# Learning What a DUF4440 Domain Wants from a Minibinder

The target is a DUF4440 domain-containing protein from Bacteroidota, and the sequence below may be just one domain of it. DUF stands for "domain of unknown function".

Target sequence: MKHLSTLPHPETEALLALMDQFVTLWNRKDPAQFGTLFTEEAEFVDIVGQIARGRDAIVAQHRFPFAVVNKLAVLRLHELYMRPLAPHLVLISAHWVLNGSTTPDGKPLPPRAGVLQVICRCEQGDWQITLVHNTDTSGVPKGVPTTELRFFE

The site is a largely greasy surface with charges around it. Phe64, Pro65, Val68, Val69 and Pro104 offer nonpolar contact, as do Trp26, Leu75 and Trp96, where the binder's tail docks. Arg63, Lys107 and Arg112 bring positive charge; Asp46, Asp56 and Asp105 bring negative charge.

The binder is a 69-residue minibinder that meets this site with helices 1, 3 and 4 and a C-terminal tail.

Starting binder sequence: MTELERNVDEMIEEIAQAMKDNAGAEAVEKLIAKVKAAKISPSDREQLMRYLQFYKDTGDPEAVSELLF

A model of the two together, with the target as the first chain:
């Protein structure tokens, strides 16, 4: 997992482990286990702007997709940027790709990609996620240079 | 697994099957009534109602597939 961090090495390693657990538990498709990564008051904003408020709401938010449209899907994170916000509070911006989603009747969907912004909080040596904001970028081809974009004056 | 979790898993299976079958408005209304009456957590009820309402409004089970995470 490629990363950029200015944090001390032990803190960087702990946060890489947390994000590896995020990917592992997401791919396990067990909403309750996935929910253990989050603080009780955590919020999760999905790609259509629904805000799940609290761990129980995050668990509920993921049940149907894990069981149906993402049952066979594989999530990967391939770039992480870590930015300290405050003592014991870190922002991670993570680029994701998703393959293997289907319609409810099993029709394959194309690969998807996007960015997660994740706020992590450390309490008593334990890092947990307290905020996720997800943005889907699947409509933008990979590697499109900004020089191909034109801005109006 | 708790009774509430078992109940919501069963409801998800019913909803997914209805979407596979491209169920019409009458079947969707029956599922909405079942979710309202089900012994499930408030958070789970909110999510299942969201998926059923979205399906009812669009008539398209494939549109539900865009609600990923």
């Amino acid at each position: 997992m490629k990363h950029l961090s200015t944090l001390p090495h032990p803190e960087t390693e702990a946060l890489l482990a947390l994000m590896d657990q995020f990917v592992t538990l997401w791919n396990r498709k067990d909403p309750a286990q996935f929910g253990t990564l989050f603080t009780e008051e955590a919020e999760f904003v999905d790609i259509v702007g629904q805000i799940a408020r609290g761990r129980d709401a995050i668990v509920a938010q993921h049940r149907f997709p894990f069981a149906v449209v993402n049952k066979l899907a594989v999530l990967r994170l391939h770039e992480l940027y870590m930015r300290p916000l405050a003592p014991h509070l870190v922002l991670i911006s993570a680029h994701w790709v998703l393959n293997g989603s289907t319609t409810p009747d099993g029709k394959p969907l194309p690969p998807r990609a996007g960015v997660l912004q994740v706020i992590c909080r450390c309490e008593q040596g334990d890092w947990q996620i307290t905020l996720v904001h997800n943005t889907d970028t699947s409509g933008v081809p990979k590697g499109v240079p900004t020089t191909e974009l034109r801005f109006f004056e | 697994m708790t009774e509430l979790e078992r109940n919501v898993d069963e409801m998800i299976e019913e909803i997914a099957q209805a979407m596979k079958d491209n169920a019409g408005a009458e079947a969707v209304e029956k599922l909405i009534a079942k979710v309202k009456a089900a012994k499930i957590s408030p958070s789970d009820r909110e999510q299942l109602m969201r998926y059923l309402q979205f399906y009812k409004d669009t008539g398209d089970p494939e549109a539900v597939s865009e609600l990923l995470f």

In the starting model, Ile12 and Ile15 on helix 1 rest on the target's Phe64. On helix 3, Asp44 forms a salt bridge with Arg63 and Arg50 forms one with Asp46. On helix 4, Glu62 pairs with Lys107. Phe69, at the end of the tail, sits among Trp26, Leu75 and Trp96.

The structures are computed, and so is every effect described here: each rests on how a structure prediction model scores the interface, not on a measurement. Each step applies one or more swaps to the working design, meaning the best design so far.

## V8A, S43N and V64I

Does the variant with V8A (helix 1), S43N (helix 3) and V64I (helix 4) lose predicted affinity for the target? No, it is predicted to gain affinity, so all three swaps enter the working design.

Ala8 keeps only a light touch on Arg63, where Val8 had fuller contact. Asn43 now rests against Ala57, which Ser43 only grazed. Ile64 contacts Pro104, whereas Val64 met Phe64. The longer side chains at 43 and 64 may reach the target better, but the swaps came together and none can be credited alone.

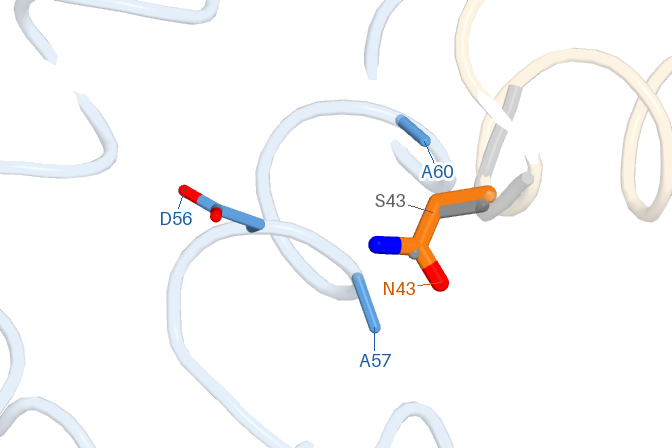
S43N near target residues Asp56, Ala57 and Ala60, with the old side chain in gray, the new one in orange and the target's residues in blue. Throughout, dashed lines are the polar contacts of just the one model drawn; a bond that most other predictions lack is treated as absent in the text.

## I12E, N43Y and S65M

What happens to predicted affinity when I12E, N43Y and S65M are introduced together? It falls a long way, and the working design stays as it was.

Ile12 lies against Arg63 and Phe64, and Glu12 touches the same pair. Tyr43 adds Asp56 to the Ala57 contact. Ser65, on helix 4, had touched Val69 and used its side chain to hydrogen-bond the backbone of Thr102; Met65 gives up that bond for broader contact with Val69, Thr102, Thr103 and Leu109. One plausible cost is Glu12's charge against the nonpolar Phe64.

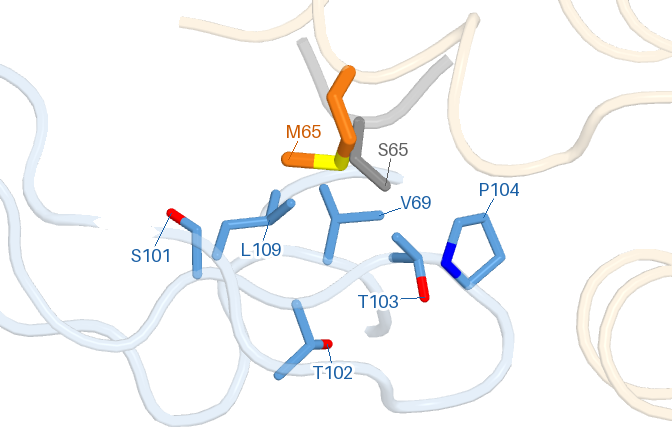
S65M near target residues Val69, Ser101, Thr102, Thr103, Pro104 and Leu109.

## I12A, Y51F and S65P

How would you classify the predicted effect of I12A, Y51F and S65P on binding: increased, decreased or unchanged? Decreased, and by a large margin; the swaps are dropped.

Ala12 only grazes Arg63 and Phe64. On helix 3, Phe51 still covers Phe64 and adds Pro65. Pro65 of the binder loses both Ser65's contact with Val69 and its hydrogen bond to Thr102. A new salt bridge between the binder's Asp9 and Arg63 does not rescue the prediction. The small Ala12 probably leaves Phe64 less covered.

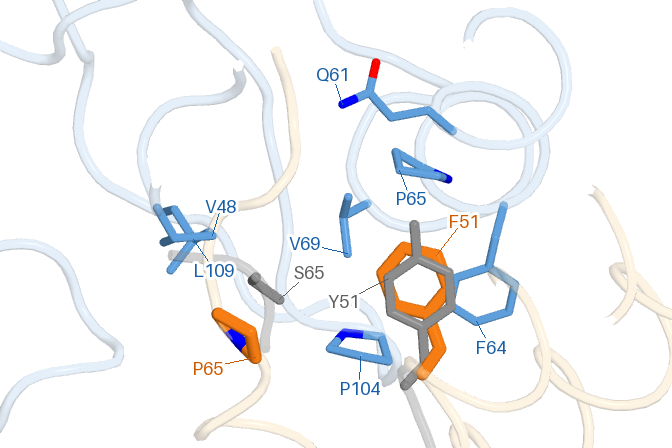
Y51F and S65P near target residues Val48, Gln61, Phe64, Pro65, Val69, Pro104 and Leu109.

## N43A, L48K and P61G

Where does the variant with N43A, L48K and P61G land relative to the working design? Far below it, by prediction, so the working design is unchanged.

Ala43 loses the firm contact with Ala57 and merely skims the nearby helix. Leu48, also on helix 3, had lightly touched Phe64; Lys48 has no lasting contact. At the start of helix 4, Gly61 brushes Pro104 much as Pro61 did. The shorter side chain at 43 may contribute, though the blame cannot be divided among the three.

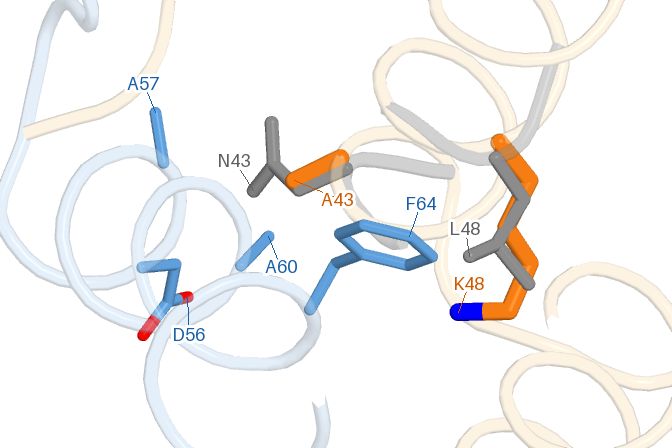
N43A and L48K near target residues Asp56, Ala57, Ala60 and Phe64.

## E5V and Y51L

With E5V and Y51L in place, which way does predicted binding move? In no clear direction: the variant scores about the same and is not carried forward.

Glu5, on helix 1, was peripheral, lightly touching Ala32 and Arg63; Val5 touches only Arg63. Leu51 covers Phe64 just as Tyr51 did. Arg50 loses its hydrogen bond to Gln50 in this model, yet the prediction holds. Leucine is nonpolar, which may be enough for it to stand in for tyrosine against Phe64.

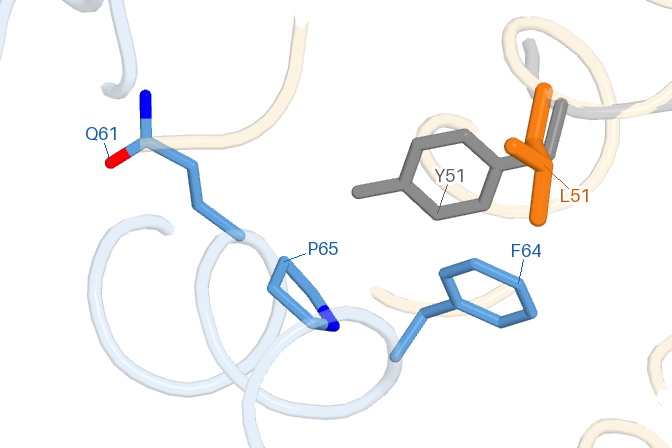
Y51L near target residues Gln61, Phe64 and Pro65.

## I12F and E62H

Is predicted binding lower or higher after I12F and E62H? Much lower, and neither swap is kept.

Phe12 still contacts Arg63 and Phe64, so the contact list does not show why it might fail. Glu62, on helix 4, had paired with Lys107 while lying uncomfortably close to Asp105, a like charge. His62 touches Thr103, Pro104 and Asp105 but has no salt bridge with Lys107. That lost charge pairing may matter, but the step does not isolate it.

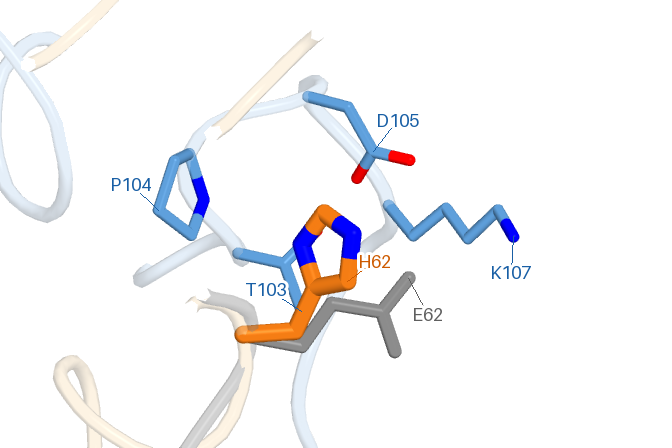
E62H near target residues Thr103, Pro104, Asp105 and Lys107.

## N43Y, R50E and E62D

Does the variant carrying N43Y, R50E and E62D lose predicted affinity? No, affinity is predicted to be roughly preserved, and the working design stays in place.

Tyr43 touches Asp56 as well as Ala57. Asp62 retains the salt bridge with Lys107, as expected from its matching charge. The surprise is on helix 3: Glu50 keeps a hydrogen bond to Gln50 but loses Arg50's salt bridge with Asp46, and now carries the same charge as that aspartate. The contacts do not explain why this costs so little.

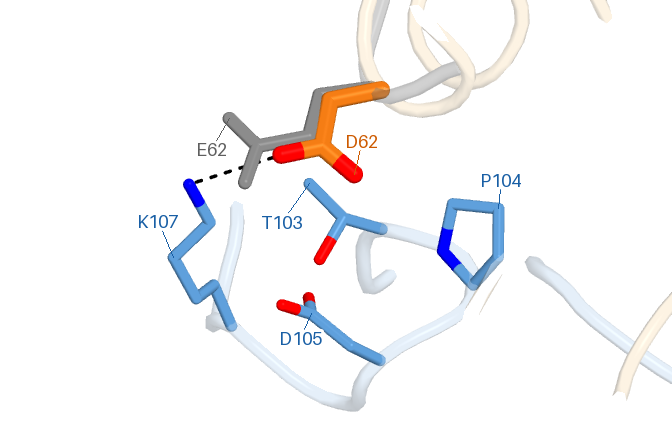
E62D near target residues Thr103, Pro104, Asp105 and Lys107.

## I15N, N43Y and S65E

What becomes of predicted affinity when I15N, N43Y and S65E go in? It drops sharply, and the swaps are set aside.

Ile15, on helix 1, had rested on Phe64; Asn15 has no steady target contact. Glu65 likewise loses Ser65's contact with Val69 and its hydrogen bond to Thr102. Tyr43 again reaches Asp56 and Ala57. Putting polar Asn15 and charged Glu65 where the target is greasy is a likely part of the problem.

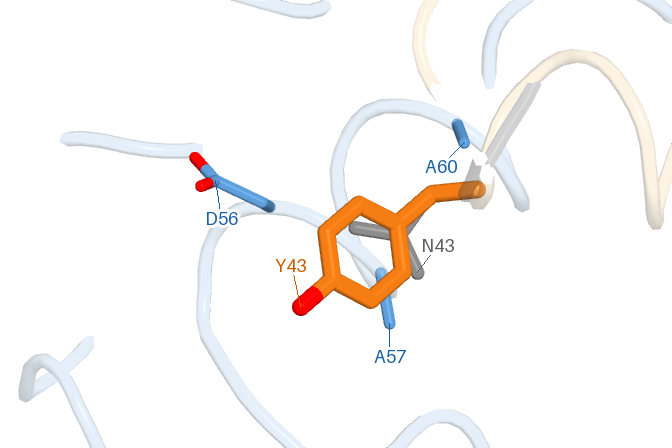
N43Y near target residues Asp56, Ala57 and Ala60.

## E66D, L68V and F69L

Would you call the predicted effect of E66D, L68V and F69L an increase, a decrease or no change? Essentially no change, so the working design is retained.

Asp66, on helix 4, remains a marginal contact. In the tail, Val68 still covers Pro65 and Val69, and its backbone still bonds to Arg112. Leu69 keeps Trp26 and Trp96 but gives up Leu75, and its backbone bonds to Asn70 instead of Ile47 and Asn134. All the tail replacements are nonpolar, which may be why they are tolerated.

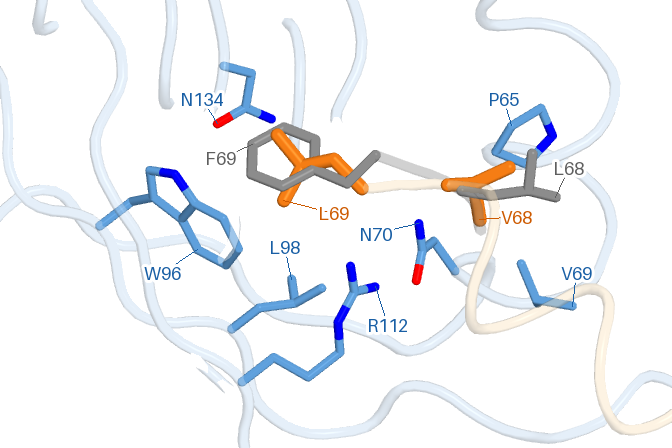
L68V and F69L near target residues Pro65, Val69, Asn70, Trp96, Leu98, Arg112 and Asn134.

## N43S and L48F

Where does the variant with N43S and L48F sit against the working design? Below it, by prediction, and it is not adopted.

Ser43, the starting residue, returns to a faint touch on Asp56, Ala57 and Ala60. Phe48 loses even the light contact Leu48 had with Phe64. The smaller side chain at 43 may again reach too little of the target, but Phe48 could share the blame.

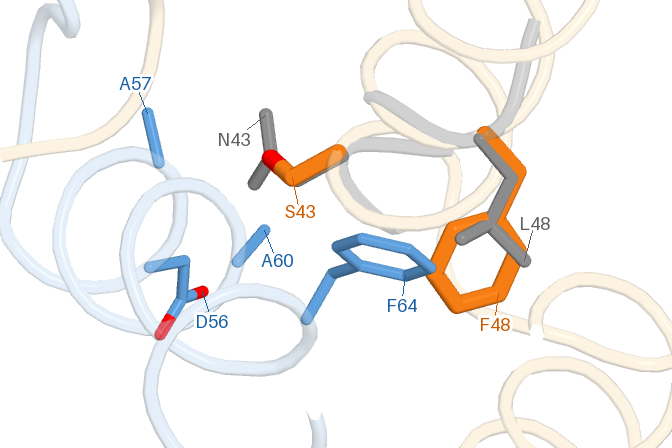
N43S and L48F near target residues Asp56, Ala57, Ala60 and Phe64.

## I12Q and E62H

Which way does predicted binding go with I12Q and E62H? Downward, and the working design stands.

Gln12 touches Arg63 and Phe64, and its side chain gains a hydrogen bond to the backbone of Phe64. His62 once more contacts Thr103, Pro104 and Asp105 without pairing with Lys107. The extra hydrogen bond evidently does not compensate in the prediction; a polar side chain may simply suit Phe64 less well than isoleucine.

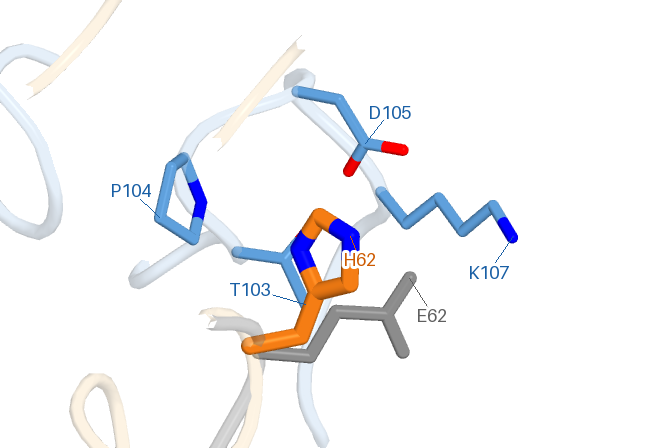
E62H near target residues Thr103, Pro104, Asp105 and Lys107.

## E62L and S65T

Is predicted binding lower or higher with E62L and S65T? Neither; it is about the same, and the swaps are not carried forward.

Leu62 touches Thr103 and Pro104 but cannot pair with Lys107. Thr65 contacts Val69 and Pro104 while losing Ser65's hydrogen bond to Thr102. Leu62 also removes the like charge near Asp105, which may offset the lost salt bridge.

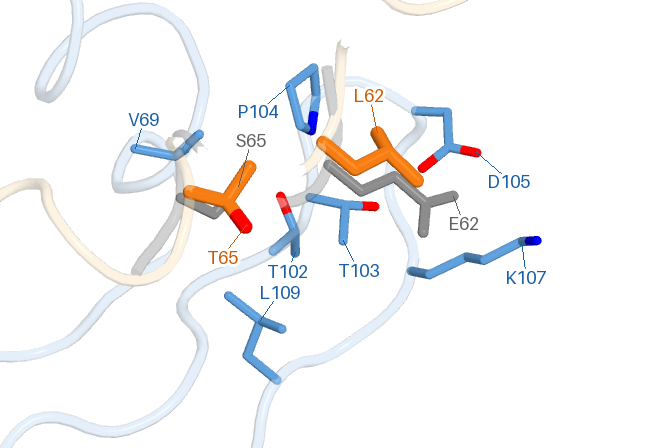
E62L and S65T near target residues Val69, Thr102, Thr103, Pro104, Asp105, Lys107 and Leu109.

## I12L, D44L and Y51F

Does the variant with I12L, D44L and Y51F lose predicted affinity? Yes, a great deal, and the working design is left alone.

Here the model cannot place the binder reliably, so the new contacts cannot be compared. Before the step, Ile12 and Tyr51 covered Phe64, while Asp44, on helix 3, held a salt bridge with Arg63. Leu44 has no charge to offer that arginine, a plausible cost.

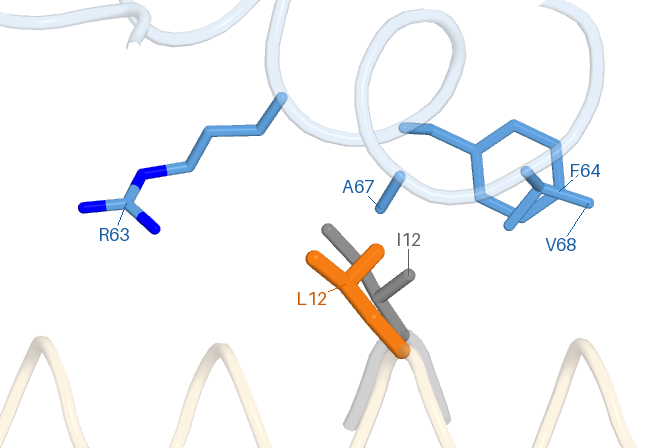
I12L near target residues Arg63, Phe64, Ala67 and Val68.

## E5T, A8L and D9A

What happens to predicted affinity when helix 1 takes E5T, A8L and D9A? It falls steeply, and the swaps are discarded.

Leu8 contacts Arg63 more fully than Ala8 did. Thr5 and Ala9, however, lose the light touches of Glu5 and Asp9, and the tail loses backbone hydrogen bonds to Ile47 and Arg112. Removing two negative charges near Arg63 may contribute.

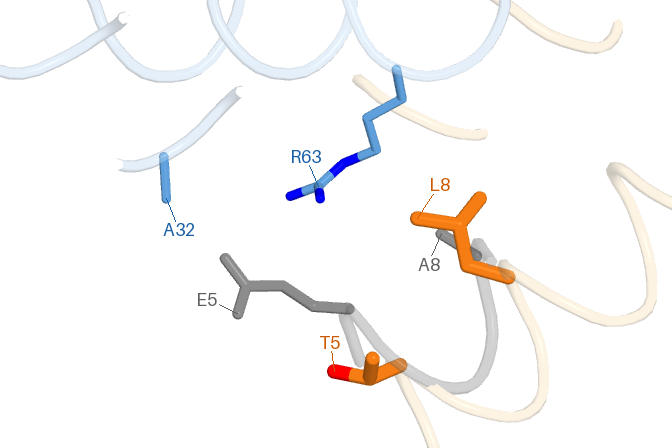
E5T and A8L near target residues Ala32 and Arg63.

## P61L and L68G

How do P61L and L68G together affect predicted binding: increase, decrease or no change? An increase, so both join the working design.

Leu61 contacts Thr103, Pro104 and Asp105, where Pro61 barely met Pro104. Gly68 gives up Leu68's coverage of Phe64, Pro65 and Val69, and its backbone bonds to Asp46 instead of Arg112. Next door, Phe69 gains Leu98. Leu61's larger nonpolar surface is a reasonable explanation, but the swaps were not tested apart.

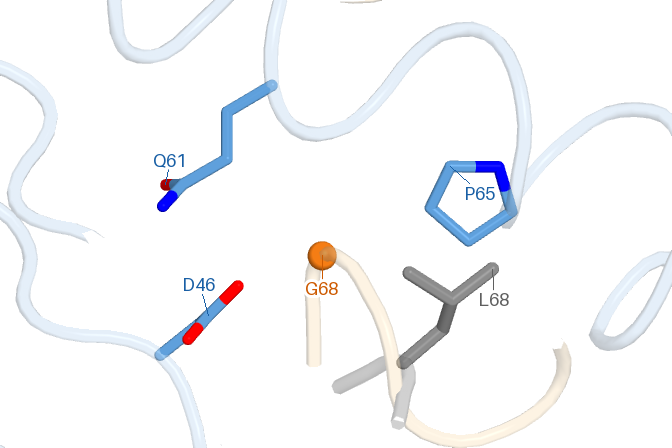
L68G near target residues Asp46, Gln61 and Pro65, with the old binder laid onto the new pose.

## Y51V and G68Y

Where does the variant with Y51V and G68Y land relative to the updated working design? Roughly level with it, by prediction, so nothing changes.

Val51 still covers Phe64. Tyr68 regains contact with Phe64, Pro65 and Val69, and its backbone bonds to Arg112 again. Against that, Glu62 loses its salt bridge with Lys107, and Phe69 loses its backbone bond to Ile47. These gains and losses may balance.

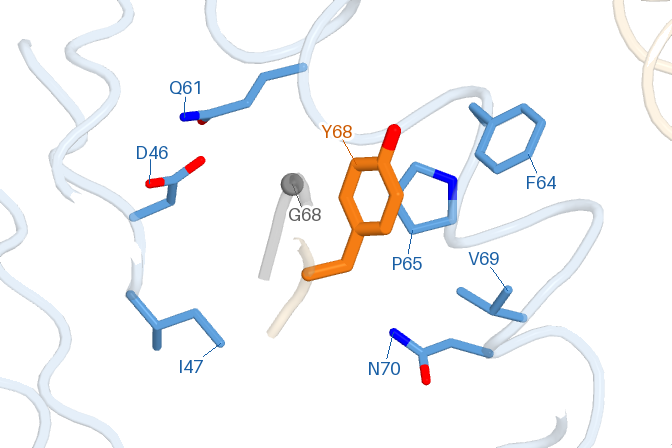
G68Y near target residues Asp46, Ile47, Gln61, Phe64, Pro65, Val69 and Asn70.

## D9E, L61A and F69Y

Which way does predicted binding move with D9E, L61A and F69Y? Downward, and the working design is kept.

Glu9 gains a salt bridge with Arg63. Ala61 retains only Pro104 of Leu61's three contacts. Tyr69 hydrogen-bonds to Ser101 and Arg112 but leaves Trp26 and Leu75. Its polar hydroxyl may fit that greasy pocket poorly, though Ala61 could be equally responsible.

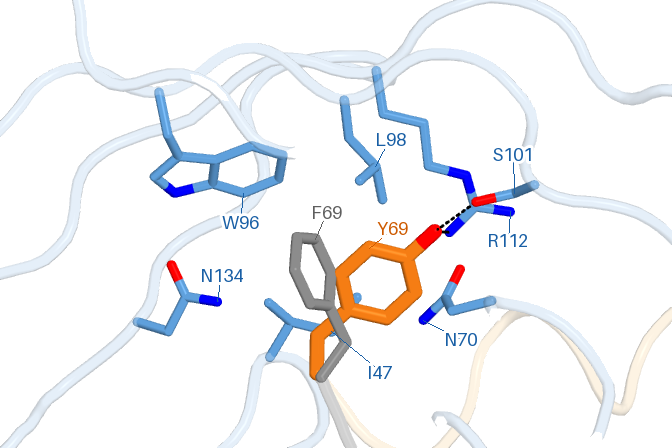
F69Y near target residues Ile47, Asn70, Trp96, Leu98, Ser101, Arg112 and Asn134.

## The design that comes out on top

The best design is the one carrying V8A, S43N, P61L, V64I and L68G. It is predicted to bind far better than the start, with a confidently modelled interface.

Final binder sequence: MTELERNADEMIEEIAQAMKDNAGAEAVEKLIAKVKAAKISPNDREQLMRYLQFYKDTGDLEAISELGF

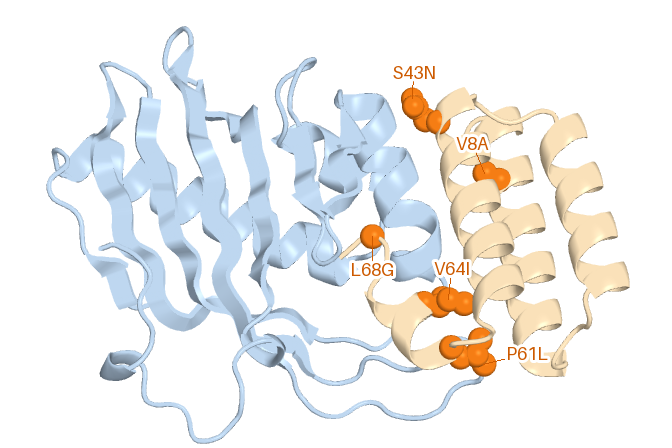
The whole final complex, with the target in pale blue, the binder in pale orange and the side chains that differ from the start as orange spheres.

## What this target wants from a binder

The predictions favor a nonpolar core over Phe64. Keep isoleucine at 12: every replacement tried sat in a losing variant, though always beside other swaps. Ile15 looks worth keeping too, on thinner evidence. Position 51 is more forgiving, since leucine and valine both appear in variants that held level.

At 43, asparagine is favored over the smaller alanine and serine, and tyrosine may be tolerated. At 61, leucine is the best-supported choice for contact with Thr103 and Pro104. In the tail, position 69 wants a nonpolar side chain among the tryptophans; phenylalanine serves well, and leucine held level. Position 68 accepts glycine, valine or tyrosine.

Charge needs more care. Asp44 opposite Arg63 is worth preserving, although its loss was tested only in company. The pairings of Arg50 with Asp46 and Glu62 with Lys107 look sensible but not essential, because variants without them held level. A new salt bridge to Arg63 did not guarantee a gain.

At 65, keep a small side chain such as serine or threonine; methionine, proline and glutamate all appeared in variants that fell far. Above all, the predictions advise against placing charged or polar groups on Phe64 and against trimming side chains that already cover the target.